# Side-chain replacements in a nanobody designed against a phage tail collar protein

The target, a bacterial phage tail collar domain-containing protein: MEDELIGTVKLFAGNFTPRNYLECDGRLLPIREYQALFALLADTYGGDRQTTFALPKLDRIGQCRYIICVKGIFPSRD

The starting nanobody: QVQLVETGGGLVQPGGSLRLSCTASGFISSKYVRTWYRQAPGKQRELVAVIALSTGRANYTDSVRGRFTISRDNTKNMVYLQMNSLKPEDTAVYYCNVEDKDSWGQGTQVTVSS

The site comprised a largely helical stretch of the target from Ile31 to Leu40, a loop bearing Arg49 and Gln50, and another around Phe74. The nanobody approached it mainly with CDR2 and neighbouring framework residues. All structures and binding effects here were computed, not measured. Numbering runs sequentially along each chain rather than by an antibody scheme, and residues belong to the binder unless identified as the target's.

## Valine 50 to tyrosine, threonine 55 to glycine, arginine 57 to valine

Predicted engagement of the target waned sharply with these CDR2 replacements, and no reliable pose emerged. Val50 had packed against target Gln35, Phe38 and Ala39, where tyrosine may have been too large. Valine at 57 could not reproduce arginine's hydrogen bonds to the target backbone at Ala39 and Leu40.

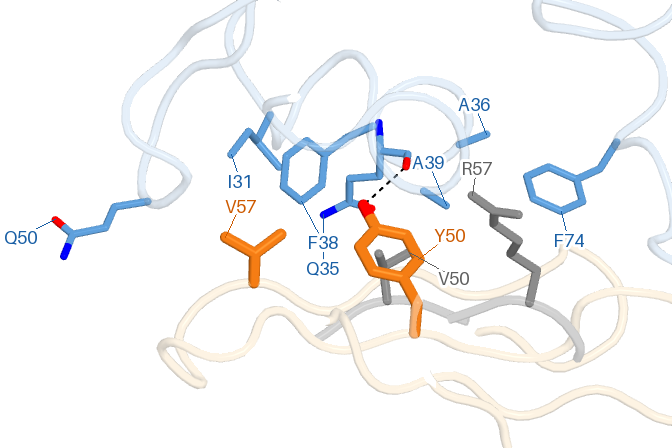
Valine 50 to tyrosine and arginine 57 to valine near target Gln35, Phe38 and Ala39, with old side chains gray, new ones orange and target residues blue. Each close-up shows one of several predicted models, with close polar atoms joined by dashes; only those that persist from model to model count as bonds in the text.

## Valine 33 to tryptophan, arginine 57 to methionine, glutamate 99 to histidine

In silico, this mutant looked like a major downgrade, with no dependable placement. Methionine kept much of arginine's length but none of its hydrogen-bond donors. Tryptophan also added considerable bulk where Val33 had rested on target Gln35 and Ala36.

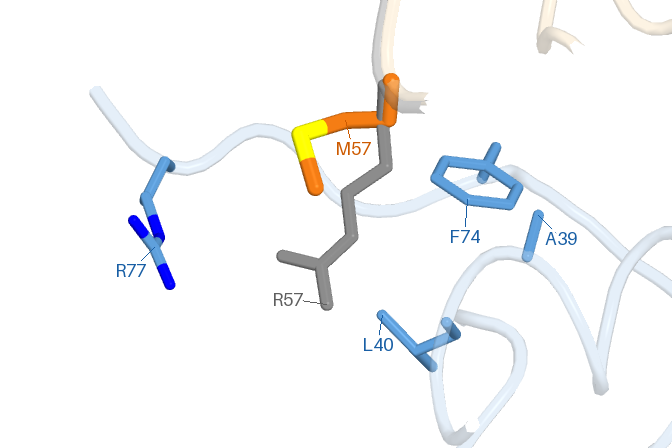
Arginine 57 to methionine, laid onto the earlier pose, beside target Ala39, Leu40 and Phe74.

## Serine 54 to phenylalanine, threonine 55 to lysine, asparagine 59 to tyrosine

These replacements were expected to leave the nanobody far less able to bind, and its position became uncertain. Asn59 had hydrogen-bonded to target Arg49 and the target's Ala39 backbone, a double role probably better suited to a compact amide than a ring.

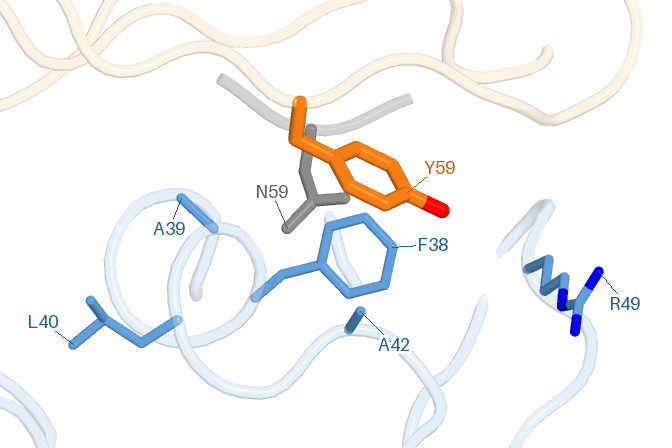
Asparagine 59 to tyrosine beside target Phe38, Ala39 and Arg49.

## Arginine 57 to asparagine, asparagine 59 to threonine, aspartate 102 to glycine

This mutant was predicted to bind much less tightly than the running best, and it found no convincing pose. Positions 57 and 59 stayed polar but became shorter, perhaps falling short of their partners on the target backbone. Asp102 had made no steady contact.

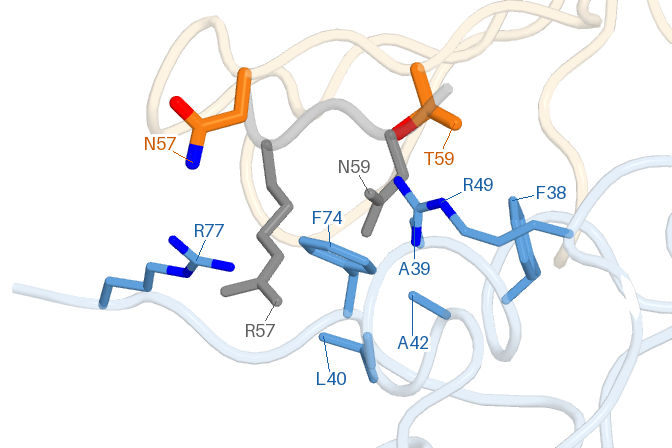
Arginine 57 to asparagine and asparagine 59 to threonine near target Ala39, Leu40 and Arg49.

## Lysine 31 to asparagine, arginine 34 to methionine, glutamate 99 to tyrosine

Modelled engagement intensified, and this mutant became the running best. In CDR3, Glu99 had only grazed the target helix, whereas Tyr99 packed on target Glu33 and Gln35 and hydrogen-bonded to that glutamate's backbone. Trading a negative charge near an acidic residue for a broad ring plausibly helped, although the replacements were not separated.

In CDR1, Asn31 began to brush target Gly72 to Phe74, while position 34 stayed out of contact. Thr35 gained a hydrogen bond to target Gln35, against which Val33 and Val50 no longer packed.

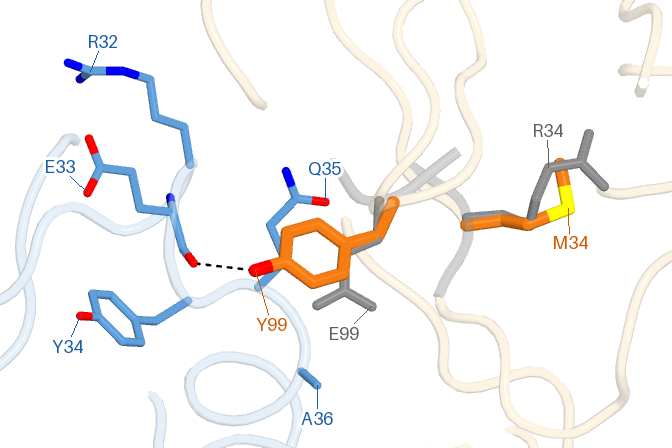
Glutamate 99 to tyrosine and arginine 34 to methionine, with target Glu33, Tyr34 and Gln35.

## Threonine 55 to aspartate, arginine 57 to phenylalanine, tyrosine 99 to arginine

The calculation suggested a severe downgrade and gave no trustworthy pose. Phenylalanine might have covered target Leu40 and Phe74 as Arg57 had, but it could not hydrogen-bond to the backbone. The newly acquired ring at 99 was also gone.

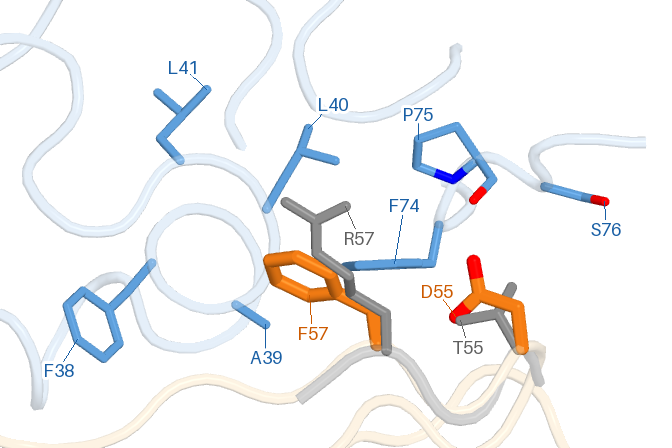
Arginine 57 to phenylalanine and threonine 55 to aspartate, laid onto the earlier pose, near target Leu40, Phe74 and Ser76.

## Serine 54 to phenylalanine, threonine 55 to leucine, aspartate 100 to asparagine

The nanobody was thought far less able to bind after these replacements, and it could not be placed reliably. Thr55 had packed on target Ser76, while the other two touched the target only lightly. Two larger hydrophobic groups may have fitted the CDR2 tip poorly, but such modest contacts did not explain so large a loss.

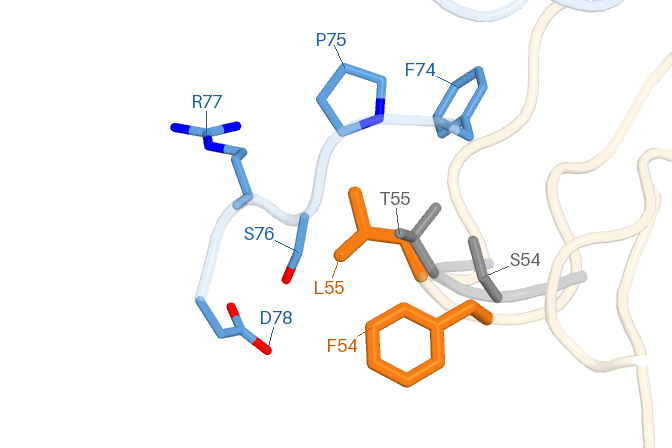
Serine 54 to phenylalanine and threonine 55 to leucine beside target Phe74, Pro75 and Ser76.

## Asparagine 31 to glycine, threonine 55 to asparagine, lysine 101 to serine

Following these replacements, predicted binding was much weaker, although a pose survived. Gly31 made a backbone hydrogen bond with target Phe74, and Val33 gained packing on that residue. However, Asn55 merely skimmed the target loop, and Tyr99 lost both its hydrogen bond and its packing with target Glu33. Position 101 stayed clear of the interface.

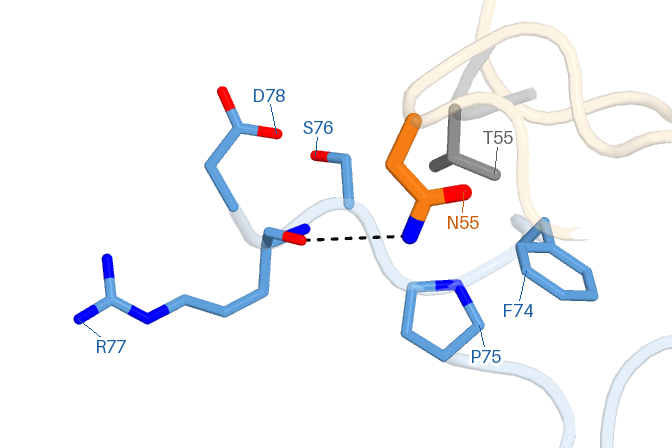
Threonine 55 to asparagine beside target Phe74 to Arg77.

## Asparagine 31 to aspartate, threonine 55 to glycine, tyrosine 99 to glutamate

Computed engagement fell steeply, leaving no credible pose. Restoring glutamate at 99 removed the ring and returned a negative charge to the vicinity of target Glu33. Glycine at 55 also gave up the side chain that had met target Ser76.

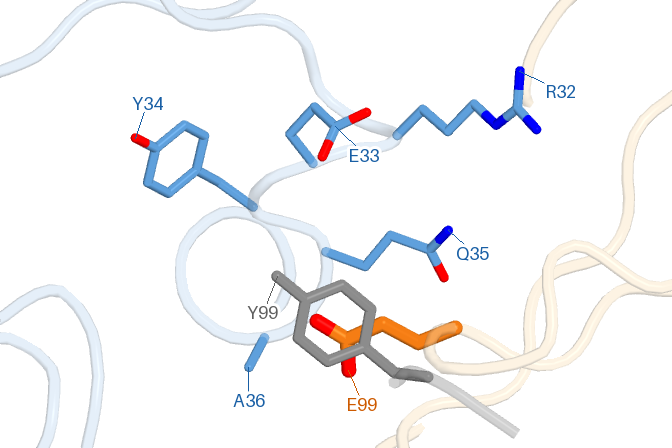
Tyrosine 99 to glutamate beside target Glu33, Tyr34 and Gln35.

## Threonine 55 to isoleucine, arginine 57 to tyrosine, asparagine 59 to phenylalanine

This looked like a large downgrade in the model, with the binding position unresolved. Arg57 and Asn59 had together hydrogen-bonded to the target backbone from Phe38 to Leu40. Those residues have hydrophobic side chains, but their exposed backbone probably needed polar partners more than additional rings.

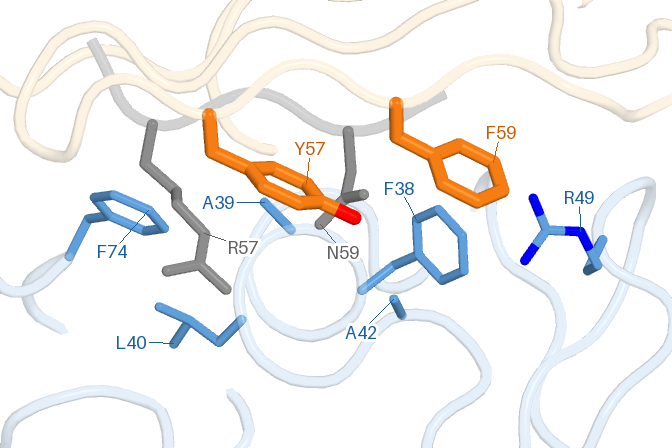
Arginine 57 to tyrosine and asparagine 59 to phenylalanine near target Phe38, Ala39 and Leu40.

## Arginine 57 to tyrosine, asparagine 59 to aspartate, tyrosine 99 to threonine

This mutant was expected to be far less able to bind, and no firm pose was found. Aspartate might have attracted target Arg49, but unlike asparagine it could not donate hydrogen bonds to backbone carbonyls. With Arg57 and Tyr99 also replaced, the cause could not be isolated.

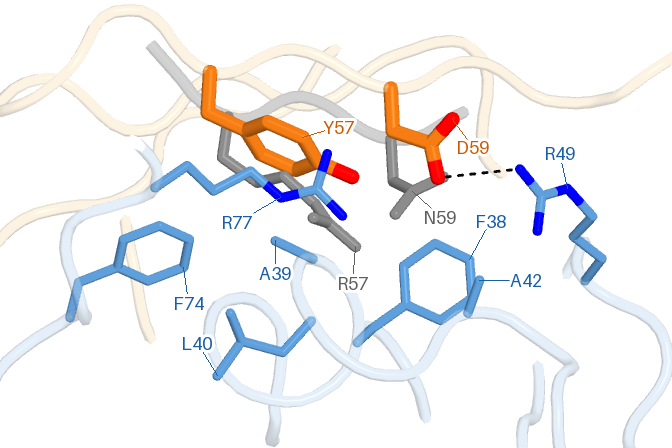
Asparagine 59 to aspartate and arginine 57 to tyrosine near target Ala39, Leu40 and Arg49.

## Serine 54 to phenylalanine, arginine 57 to tyrosine, tyrosine 99 to histidine

The nanobody was predicted to bind less tightly, in a different pose. Tyr57 packed on target Ala39, Leu40, Phe74 and Arg77 without arginine's backbone hydrogen bonds. His99 lay against target Ile31 instead of Glu33 and Gln35, and Phe54 found no steady partner. The new packing apparently did not compensate for the lost contacts.

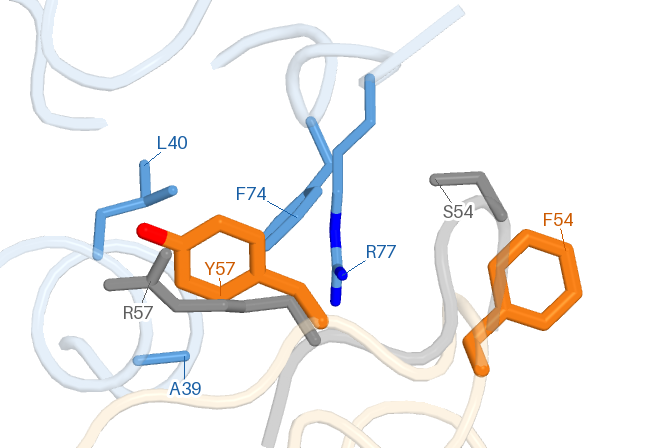
Arginine 57 to tyrosine and serine 54 to phenylalanine, with target Leu40, Phe74 and Arg77.

## Asparagine 31 to methionine, valine 33 to tyrosine, tyrosine 99 to asparagine

Predicted engagement dropped greatly, and the pose became unreliable. Tyrosine may have crowded the spot where Val33 met target Ala36, while asparagine at 99 offered much less surface to the target helix.

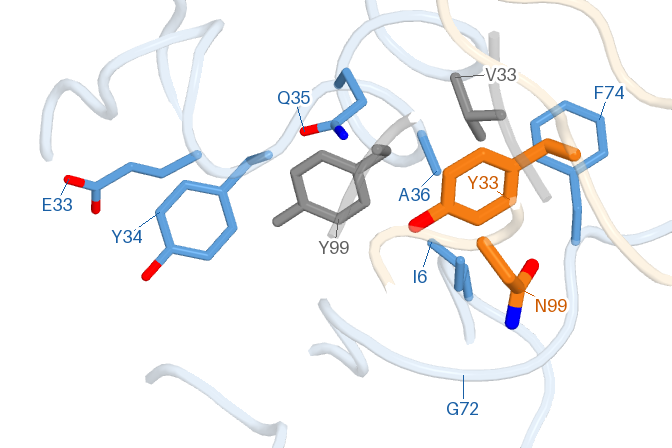
Valine 33 to tyrosine and tyrosine 99 to asparagine near target Glu33, Gln35 and Ala36.

## Tyrosine 32 to glycine, threonine 55 to asparagine, lysine 101 to serine

In silico, this was an upgrade, and it became the running best. Where Thr55 had packed on target Ser76, Asn55 packed on target Phe74 and hydrogen-bonded to the target's Pro75 backbone. Asn31 now packed on target Ile73 and hydrogen-bonded to the backbone on either side. Positions 32 and 101 made no steady contact before or after.

Asn55 and Ser101 had already appeared together in the much poorer Gly31 mutant, so their effect depended on CDR1. Keeping Asn31, loosening the loop with Gly32, or both may have made the difference.

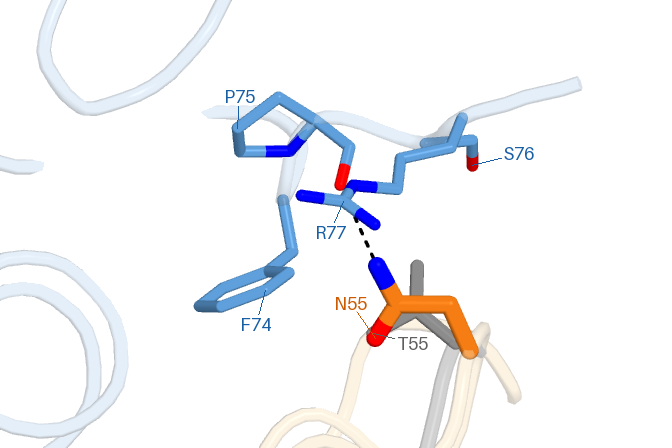
Threonine 55 to asparagine beside target Phe74, Pro75 and Ser76.

## Alanine 52 to serine, arginine 57 to glutamate, alanine 58 to serine

These replacements were thought to leave the nanobody much less able to bind. Both serines kept the contacts of the alanines they replaced. Glu57 formed a salt bridge with target Arg77 but lost the backbone hydrogen bonds to target Ala39 and Leu40, which suggested that those bonds mattered more than charge pairing.

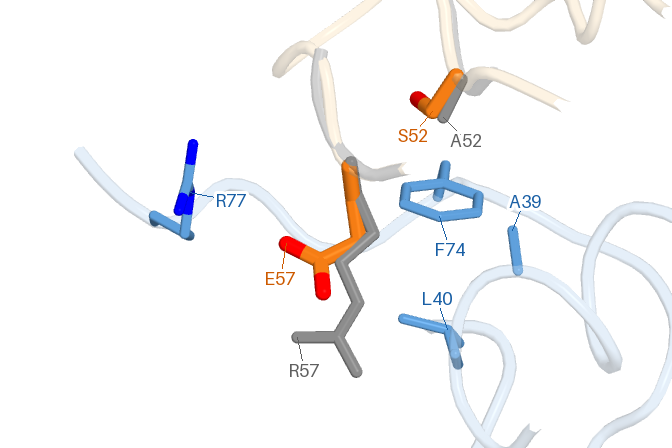
Arginine 57 to glutamate and alanine 52 to serine near target Leu40, Phe74 and Arg77.

## Asparagine 31 to glutamine, serine 54 to arginine, asparagine 55 to leucine

This mutant was predicted to bind far less tightly than the running best. The longer Gln31 kept the hydrogen bond to target Phe74 but lost that to Gly72. Leu55 packed on the target loop without bonding to its Pro75 backbone, and Arg54 made only glancing contact. Short amides seemed to match this backbone better.

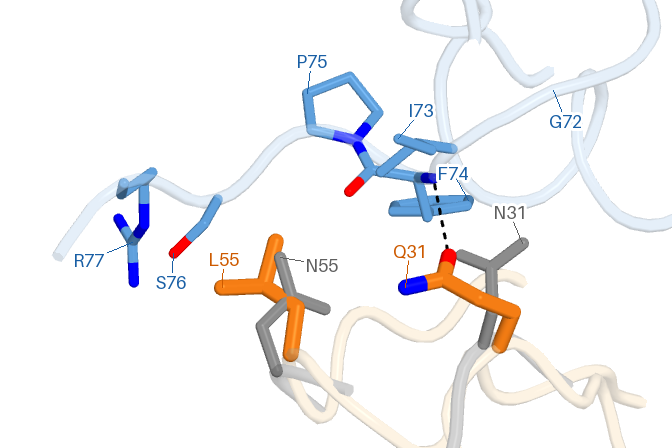
Asparagine 31 to glutamine and asparagine 55 to leucine along target Gly72 to Ser76.

## Serine 54 to threonine, asparagine 59 to leucine, tyrosine 99 to tryptophan

Modelled engagement waned markedly, with no secure pose. Leucine resembled Asn59 in size but could not form its hydrogen bonds to target Phe38, Ala39 and Arg49. Tryptophan kept a ring at 99 but lacked tyrosine's hydroxyl, the likely partner of the target's Glu33 backbone.

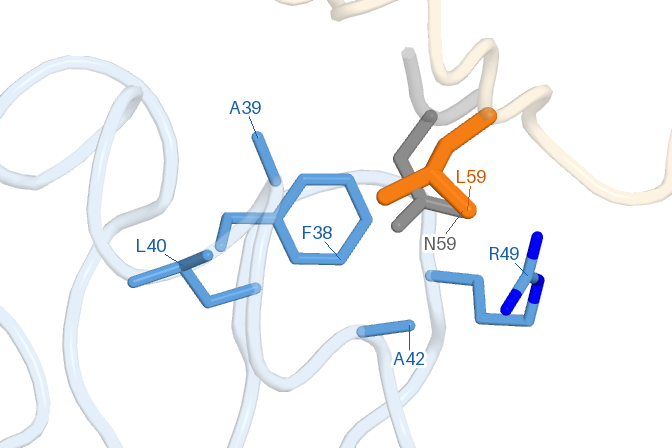
Asparagine 59 to leucine beside target Phe38, Ala39 and Arg49.

## Valine 33 to leucine, arginine 57 to methionine, asparagine 59 to tryptophan

The prediction was a steep downgrade without a settled pose. Both side chains that had hydrogen-bonded along target Phe38 to Leu40 became largely hydrophobic, probably leaving that backbone unsatisfied. Leucine also added bulk beside target Ala36.

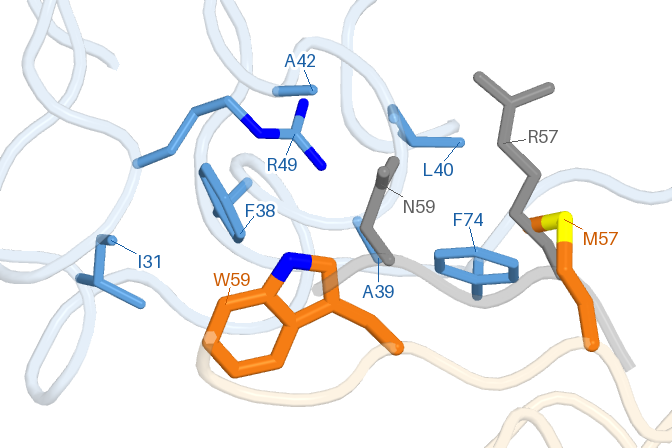
Asparagine 59 to tryptophan and arginine 57 to methionine near target Phe38, Leu40 and Arg49.

## The final design and what this target wants

The best design overall carried Asn31, Gly32, Met34, Asn55, Tyr99 and Ser101. It was predicted to bind far better than the starting nanobody, through a confidently modelled interface.

Its sequence: QVQLVETGGGLVQPGGSLRLSCTASGFISSNGVMTWYRQAPGKQRELVAVIALSNGRANYTDSVRGRFTISRDNTKNMVYLQMNSLKPEDTAVYYCNVYDSDSWGQGTQVTVSS

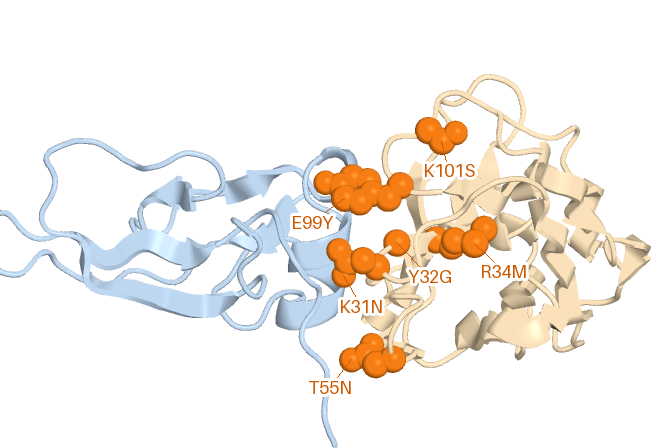
The final complex, with the target pale blue, the binder pale orange and side chains that differ from the start as orange spheres.

Above all, the predictions favored side chains that hydrogen-bond to the target's backbone while packing against it. Arg57 and Asn59 did this along target Phe38 to Leu40, and every mutant that replaced either fared worse. Asn31 and Asn55 did so along target Gly72 to Pro75, and Tyr99 at target Glu33.

Small side chains, Val33, Val50 and Ala52, supplied further packing. Thr35 and Tyr37 hydrogen-bonded to target Gln35, and framework residues 60 to 63 held target Arg49 and Gln50, though these were never varied.

The predictions disfavored extra bulk at 33 and 54, hydrophobic residues at 55, 57 and 59, and trading backbone hydrogen bonds for a salt bridge. Because replacements always came in threes, these preferences are inferences from recurring patterns rather than effects isolated at single positions.